The target is a YHS domain-containing (seleno)protein from Marinobacter, possibly a single domain of it: MGVTWRFASAENRAKFETNPEAYAPVYGGYCAWAVSQGYLAKGDPKHWTVRDGKLYLNYNQDIQDRWLADTENFIRLGNENWPAVLER

The starting antibody Fv, with heavy and light chains each numbered sequentially, is: VH: EVQLVESGGGVVQPGGSLRLSCAASGFTFKNYHMSWIRQAPGKGLEWVSGIASGGGYAYYRDSVKGRFTISRDNSRKTLYLQMNSLRAEDTAVYYCAREARLDIFKFAMDYWGQGTTVTVSS VL: DIVMTQTPLSLPVTPGEPASISCRSNQDIDEDDPFNSLEWYLQKPGQSPRLLIYKASNRFSGVPDRFSGSGAGTDFTLRISRVEAEDVGVYYCMQRSLDSSTFGQGTKVDIK

The predicted pose of the binder on its target:
Amino acid sequence: MGVTWRFASAENRAKFETNPEAYAPVYGGYCAWAVSQGYLAKGDPKHWTVRDGKLYLNYNQDIQDRWLADTENFIRLGNENWPAVLER
Amino acid sequence: EVQLVESGGGVVQPGGSLRLSCAASGFTFKNYHMSWIRQAPGKGLEWVSGIASGGGYAYYRDSVKGRFTISRDNSRKTLYLQMNSLRAEDTAVYYCAREARLDIFKFAMDYWGQGTTVTVSS
Amino acid sequence: DIVMTQTPLSLPVTPGEPASISCRSNQDIDEDDPFNSLEWYLQKPGQSPRLLIYKASNRFSGVPDRFSGSGAGTDFTLRISRVEAEDVGVYYCMQRSLDSSTFGQGTKVDIK
């Protein structure tokens, strides 16, 4: 458990530090949770997550915690809503 | 023309169930968040529940959590409220409302239906 | 829990005179927070509610310019510069928040 966690975290950190320009935030840097709900909110760089090679931002800690509790579902919903959410 | 038409209200005994429907027309239903609001006889407005445009996330006032379930069918352009374990205090006119984006970050309930009446009495 | 307190609860008015309705929240409403907002609604006798003001001060399309909203933080006001007979009804402020929305008790405006 702890070994897998540390290895995944170290790998993600190294990928980000080696090639930061490849990690442009998804959803134009808007809050990933908000996009999953059909809203727009500013993404906060302090509340970042890298998953499957993509950088996600969230509005604050509470929103990030909500997003992390069901990440796969919120990514699916966000991808369904983006970029159409900009034109509503 | 935008229309929201609620139905499914009626008289039911305490502990009973009802399913409310809200049929939408005249706009792209799947793009709007939706809410249920109620008003007891002679009382003010009370927000009950809301659901995101994609239907993946729903919110409830505390007093109805676990008893009421909001849902939507975007292909049928219909919003639902399943009400179980009904109590006398649930007696009200129930409105559906759509939530439109009026600002890049802000939504508001820009159109409301006419309401359907739920009466819970023994 | 958020509590929205309106004053007065009953407001008899003379047509042509101004009217003001106060709405106070027990928590700050930050309009820069995308999940938090102050709105005003009107329910005319025998009708469904309708939107008047969003984002504390923005008039909704079709609302006459005699209606205006103002305020920040915990204190908000709806003003009618010259009341008309068609303005009778119950006015509600509402705070939108992340997981819920909360209405004030309502202010009944009526011709005296």

All structures and outcomes here come from a computational model, so real binding may differ.

## Step 1

Consider heavy Asn31Tyr with light Phe35Leu. Asn31 rests against target Arg88, while Phe35 sits among target Trp33, Ala34, Ala41, Tyr59 and Ile63. Predicted affinity falls far below that of the starting design, which remains the working design. The variant cannot be placed reliably. Leucine may underfill the hydrophobic patch that the ring covers, though Tyr31 could also be responsible.

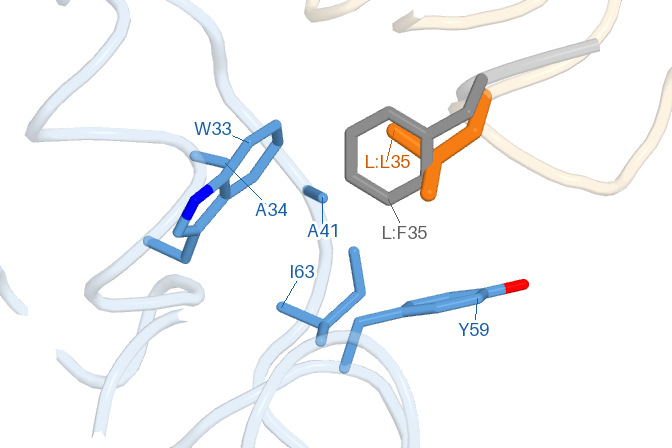
Light Phe35Leu laid onto the earlier pose, old side chain gray and new orange, with target Trp33, Ala34, Ala41, Tyr59 and Ile63 in blue. Here and below, any dashes link polar atoms that lie close in one sampled model; a bond that most other predictions lack is treated as absent in the text.

## Step 2

Light Pro34Ile replaces a CDR-L1 proline lying against target Ala41 and Tyr59. Modelled with the target, the variant seems a weaker binder and is dropped. Its position is uncertain, so contacts offer no explanation, but a branched hydrophobic side chain may suit this spot poorly.

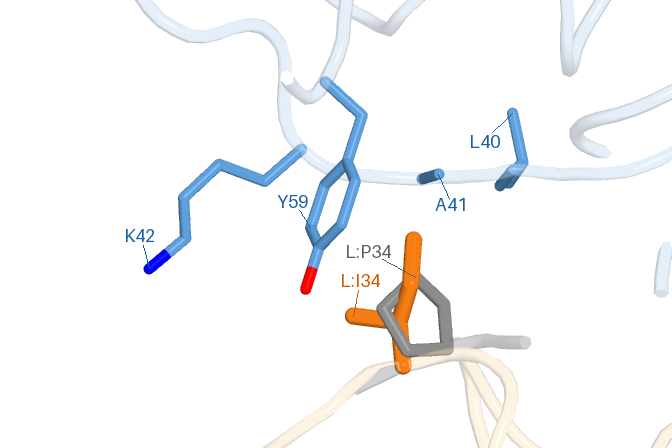
Light Pro34Ile near target Leu40, Ala41, Lys42 and Tyr59.

## Step 3

Next come heavy Ala52Phe and Phe105Tyr. Ala52 in CDR-H2 touches target Gln37, and Phe105 in CDR-H3 touches target Leu40 and Ala41. This variant is predicted to bind more strongly and becomes the working design.

Phe52 reaches target Trp33 as well as Gln37. Tyr105 adds target Tyr30 and Lys42, and its backbone hydrogen bonds to target Tyr39. The backbone of heavy Gly54, Gly55 and Tyr57 also forms hydrogen bonds with target Ser36 and Gln37. A closer fit of both loops probably outweighs the few contacts lost elsewhere, but the credit cannot be divided.

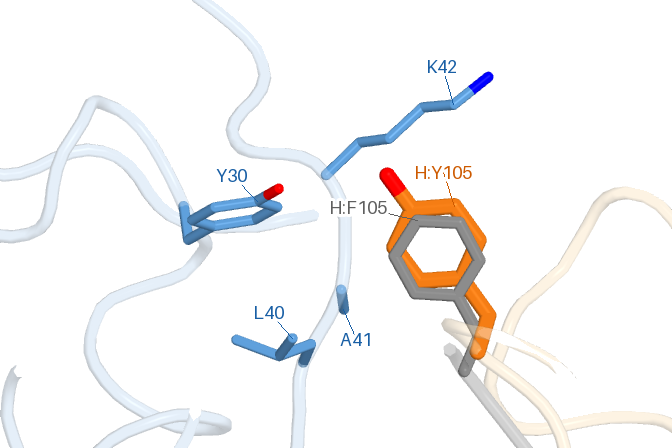
Heavy Phe105Tyr with target Tyr30, Leu40, Ala41 and Lys42.

## Step 4

Heavy Ser53 only grazes target Gln37, Gly38 and Arg88, while heavy Tyr105 has the contacts just described. If Ser53Val and Tyr105Phe were made, modelled binding would be compromised, so neither is kept. Val53 leans on target Arg88, but Phe105 loses target Tyr30 and the bond to Tyr39, and heavy Gly55 lets go of target Ser36. This is consistent with a preference for tyrosine at 105, although valine may also disturb CDR-H2.

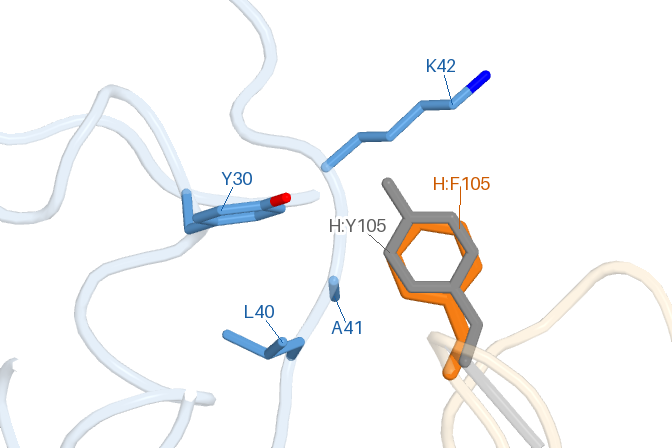
Heavy Tyr105Phe with target Tyr30, Leu40, Ala41 and Lys42.

## Step 5

Light Asp32 brushes target Tyr59, and light Asp99 in CDR-L3 forms a salt bridge with target Arg66. Once Asp32Leu and Asp99Tyr are in the sequence, expected affinity is much lower, and both are discarded. The model finds no convincing arrangement for the complex. Losing the charge partner of Arg66 is the likeliest cause, but it is not tested alone.

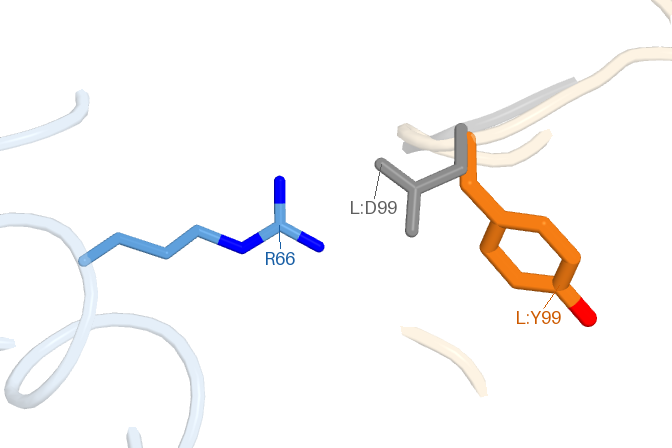
Light Asp99Tyr laid onto the earlier pose, beside target Arg66.

## Step 6

Take heavy Gly54Leu with Lys106Gly. Gly54 shares a backbone hydrogen bond with target Gln37, while Lys106 makes no lasting contact. Predicted affinity is lowered, and the working design stands. Leu54 meets target Gly38 and Asn81, but the bond to Gln37 goes, along with heavy Gly55's bond to target Ser36. The turn may need glycine's small size to approach the target, and Gly106 could separately loosen CDR-H3.

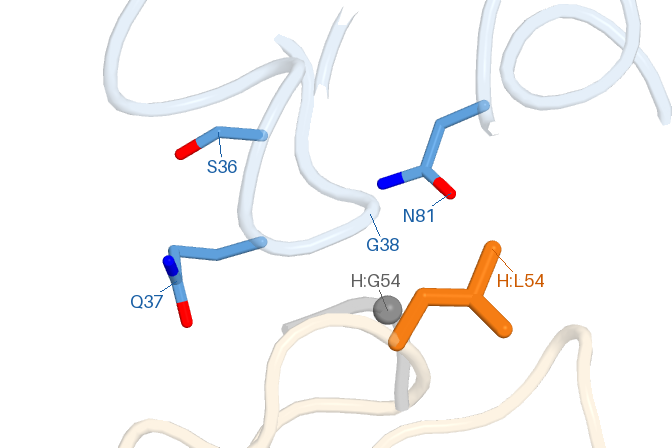
Heavy Gly54Leu with target Ser36, Gln37, Gly38 and Asn81.

## Step 7

Light Pro34Asp changes the proline that touches target Ala41 and Tyr59 and now has a backbone hydrogen bond to target Tyr39. The modelled variant appears to be a stronger binder and becomes the working design.

Asp34 keeps those contacts, forms a salt bridge with target Lys42 and hydrogen bonds to that lysine's backbone. Its own backbone also bonds to target Tyr59. A short acidic side chain probably satisfies polar groups here that neither proline nor isoleucine can.

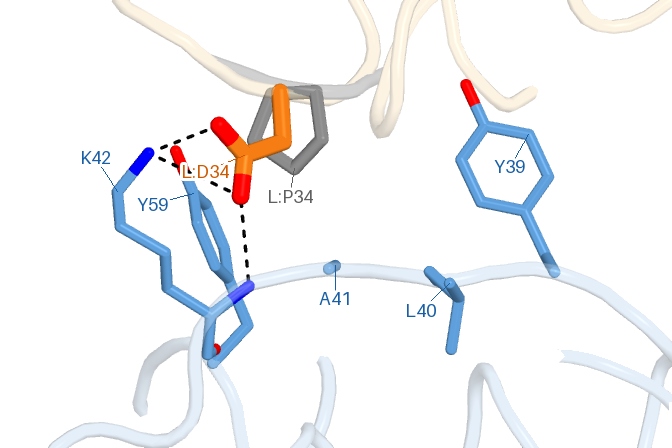
Light Pro34Asp with target Tyr39, Leu40, Ala41, Lys42 and Tyr59.

## Step 8

Heavy Glu99Ile alters a residue at the base of CDR-H3 that does not engage the target. The variant is computed to bind about as strongly as the working design and is not adopted. Ile99 also stays clear, while contact with target Trp33 passes from heavy Phe52 to light Phe35, apparently an even trade.

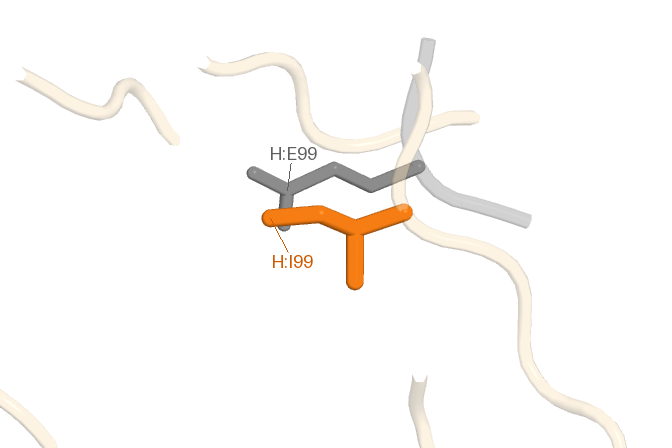
Heavy Glu99Ile, with no target residue close enough to draw.

## Step 9

Heavy Tyr57 lies against target Trp33 and Gln37 and hydrogen bonds to Gln37 and Arg66. Heavy Arg101 bonds to the backbone of target Val85, Leu86 and Arg88. With Tyr57Asn and Arg101Tyr, predicted binding would suffer, so both are left out.

Asn57 retains only a hydrogen bond to Gln37, and Tyr101 settles against target Tyr39 and Arg88 without arginine's bonds. Arginine can donate to several backbone carbonyls at once, which probably suits the target's C-terminal tail, though losing the ring at 57 may matter as much.

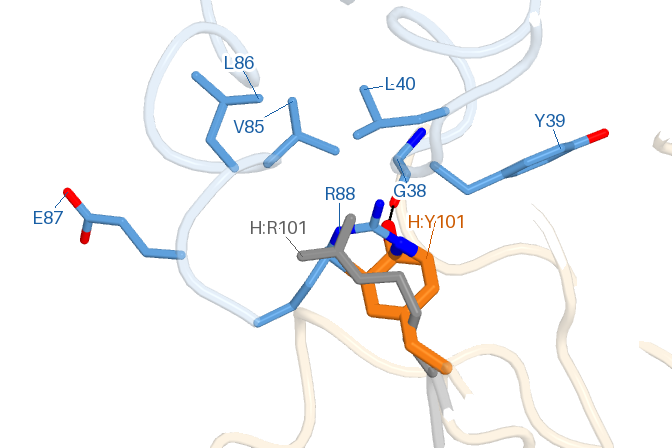
Heavy Arg101Tyr with target Gly38 to Leu40 and Val85 to Arg88.

## Step 10

Light Ile29 in CDR-L1 has no persistent contact with the target. Once Ile29Val is in place, expected affinity is essentially unchanged, and isoleucine stays. Valine makes no contact either, and trimming one methyl group probably leaves the loop much as it was.

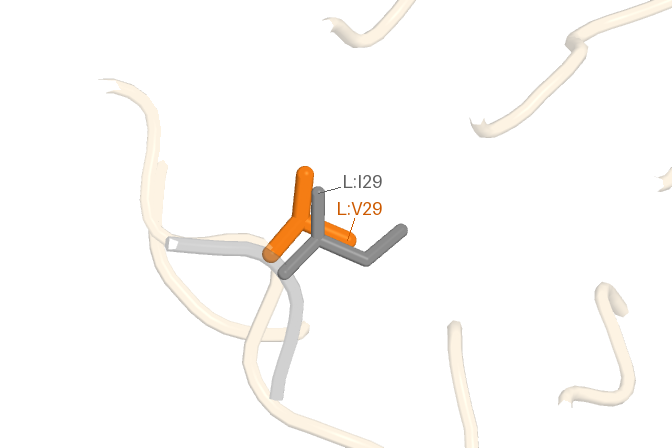
Light Ile29Val, with no target residue near enough to show.

## Step 11

Consider heavy Asn31Gly with light Asp34Phe. Asn31 touches target Arg88, and Asp34 bonds to target Tyr39, Lys42 and Tyr59. Predicted affinity drops, and the pair is set aside. Gly31 scarcely reaches Arg88. Phe34 still covers target Ala41, Lys42 and Tyr59 but loses the hydrogen bonds and salt bridge. Together with the isoleucine result, this suggests that hydrophobic bulk is a poor match for light 34.

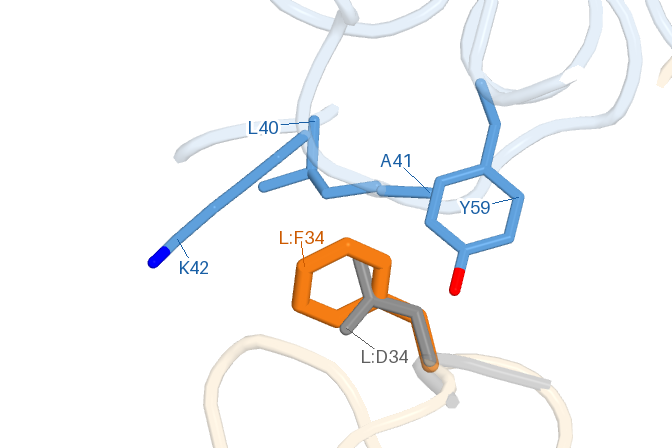
Light Asp34Phe with target Leu40, Ala41, Lys42 and Tyr59.

## Step 12

Heavy Tyr105Glu comes with light Phe35Tyr. Tyr105 spans target Tyr30 and Leu40 to Lys42, while Phe35 now touches target Tyr39, Ala41, Tyr59 and Ile63. The modelled variant looks a far weaker binder and is dropped. No dependable binding geometry emerges. Glutamate removes a broad aromatic surface, and the added hydroxyl at 35 may crowd a hydrophobic site, so either could be responsible.

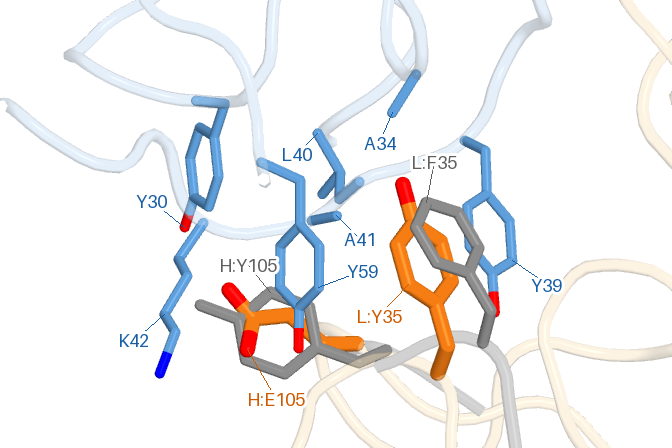
Light Phe35Tyr and heavy Tyr105Glu with target Tyr30, Ala34, Tyr39 to Lys42 and Tyr59.

## Step 13

Heavy Ser53Met and Gly54Leu change a serine that skims target Gln37, Gly38 and Arg88 and a glycine bonded to the Gln37 backbone. This variant is predicted to bind more weakly and is not carried forward. Met53 touches target Gly38 and Leu54 just reaches target Asn81 and Arg88, but both position 54 and heavy Tyr57 lose hold of Gln37. As in steps 4 and 6, added bulk seems to cost this turn its backbone bonds.

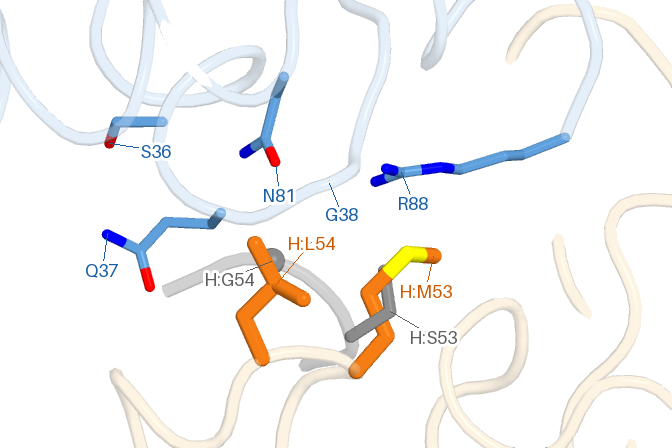
Heavy Ser53Met and Gly54Leu with target Ser36, Gln37, Gly38, Asn81 and Arg88.

## Step 14

Heavy Gly55 now makes only glancing contact with target Ser36, Gln37 and Leu77. If Gly55Asp were made, modelled binding would be impaired, so glycine stays. Asp55 presses against target Leu77, a poor partner for a charge. Heavy Ser53 gains a bond to the target Gln37 backbone, but heavy Tyr57 loses its packing with Gln37 and its bond to target Arg66. A side chain at 55 probably shifts the loop.

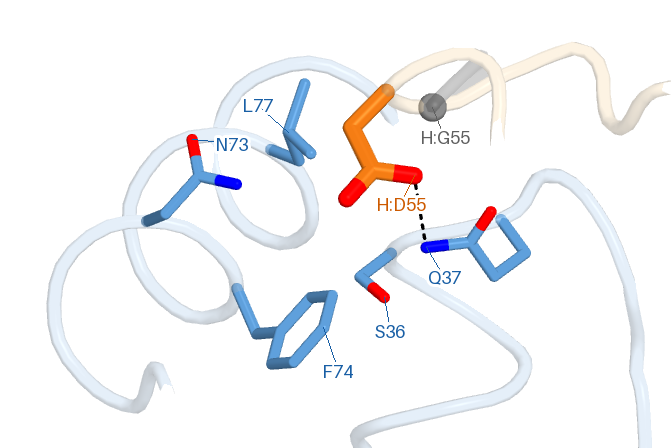
Heavy Gly55Asp with target Ser36, Gln37, Asn73, Phe74 and Leu77.

## Step 15

Heavy Gly55 lies close to target Ser36, Gln37 and Leu77, and heavy Tyr57 engages target Trp33, Gln37 and Arg66. Once Gly55Asn and Tyr57Arg are introduced, expected affinity is lower, and neither is retained. Asn55 finds no stable partner. Arg57 still contacts Trp33 and Gln37 but puts a positive charge beside Arg66. Repulsion is plausible, as is another penalty for replacing Gly55.

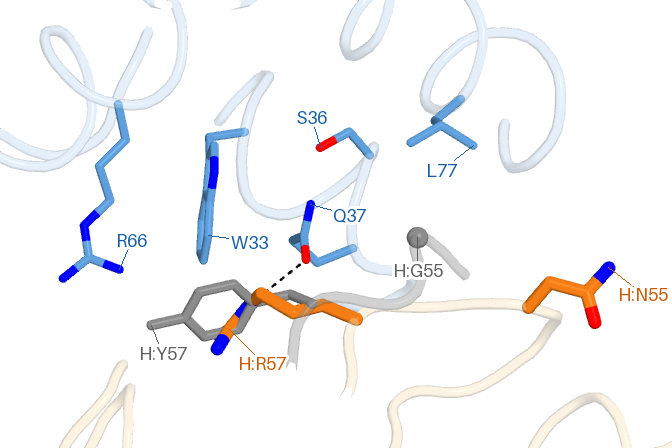
Heavy Tyr57Arg and Gly55Asn with target Trp33, Ser36, Gln37, Arg66 and Leu77.

## Step 16

Take heavy Tyr32Ile, at a CDR-H1 position with no regular target contact. Predicted affinity is lowered, and the working design is unchanged. Ile32 does not reach the target either, but heavy Asn31 loses target Arg88, and heavy Arg101 trades its bond to the Arg88 backbone for one to target Glu87. The tyrosine may support neighboring residues, though the contacts do not settle this.

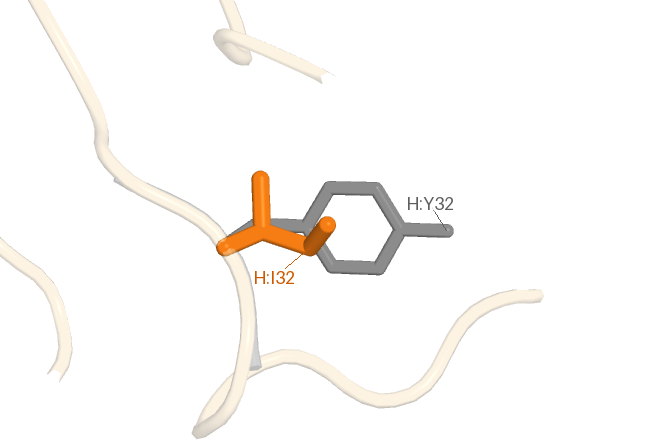
Heavy Tyr32Ile, with no target residue close enough to draw.

## Step 17

Heavy His33Val and Phe107Tyr change two residues that both rest against target Tyr39. In the model, the variant seems a stronger binder, and it becomes the working design.

Both new residues keep that contact, and Tyr107 adds a hydrogen bond to the target Leu40 backbone. Heavy Ser53 now bonds to target Gln37 and heavy Arg101 touches Leu40, while some contacts with target Trp33 and Arg88 are lost. The new hydroxyl is a plausible source of the gain, but the smaller Val33 may also let the loops settle closer.

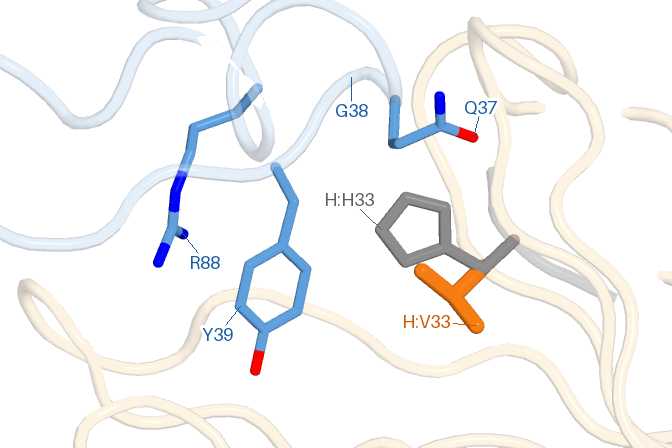
Heavy His33Val with target Gln37, Gly38, Tyr39 and Arg88.

## Step 18

Heavy Glu99Ile is tried again, now alongside Val33 and Tyr107, with Glu99 still making no lasting target contact. The variant is predicted to bind more strongly than the working design and is kept. Ile99 does not engage the target, so contacts do not explain the gain. Since the same substitution was neutral in step 8, isoleucine may fit better within the antibody after the step 17 changes.

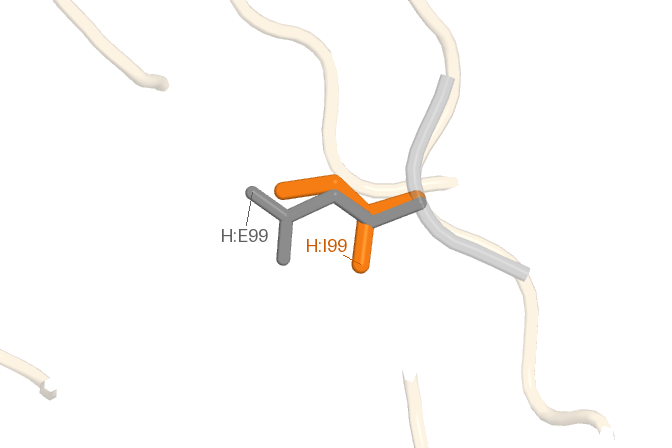
Heavy Glu99Ile, with no target residue near enough to show.

## What the target wants

The best design carries heavy His33Val, Ala52Phe, Glu99Ile, Phe105Tyr and Phe107Tyr, plus light Pro34Asp. Its interface is modelled with confidence, and it is predicted to bind far better than the starting design.

Its sequence is: VH: EVQLVESGGGVVQPGGSLRLSCAASGFTFKNYVMSWIRQAPGKGLEWVSGIFSGGGYAYYRDSVKGRFTISRDNSRKTLYLQMNSLRAEDTAVYYCARIARLDIYKYAMDYWGQGTTVTVSS VL: DIVMTQTPLSLPVTPGEPASISCRSNQDIDEDDDFNSLEWYLQKPGQSPRLLIYKASNRFSGVPDRFSGSGAGTDFTLRISRVEAEDVGVYYCMQRSLDSSTFGQGTKVDIK

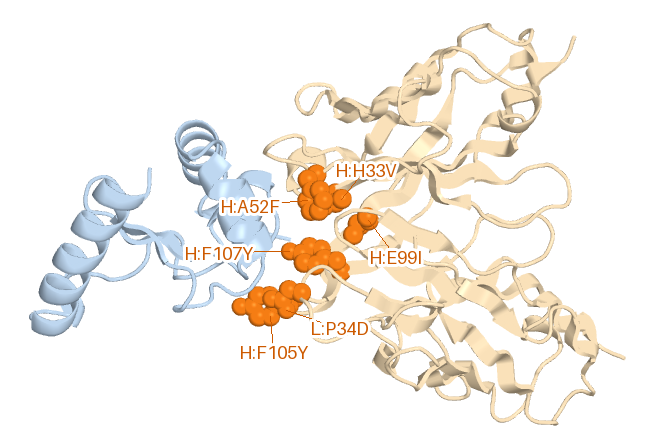
The final complex, with the target pale blue, the binder pale orange and the side chains that differ from the start as orange spheres.

The predictions favor aromatic cover over the target's Tyr39 to Lys42 loop and the helical surface around Trp33. Heavy Phe52, Tyr57, Tyr105 and Tyr107 and light Phe35 supply it, helped by heavy Val33 and light Leu98. Most of these positions were changed only in pairs, so their individual weights are uncertain.

They also favor acids facing the target's basic residues. Light Asp34 against target Lys42 has the clearest support, and light Asp99 pairs with target Arg66. Heavy Arg101 suits the backbone of the target's tail despite the like charge of Arg88. Heavy 53 to 56 do best as a compact serine and glycine turn that hydrogen bonds to target Ser36 and Gln37.

The changes to avoid, on these predictions, are larger side chains in that turn, hydrophobic replacements at light 34, loss of the rings at light 35 or heavy 57 and 105, and probably positive charge near target Arg66. Residues without direct contacts count too: the model prefers tyrosine at heavy 32 and, with Val33 and Tyr107 present, isoleucine at heavy 99.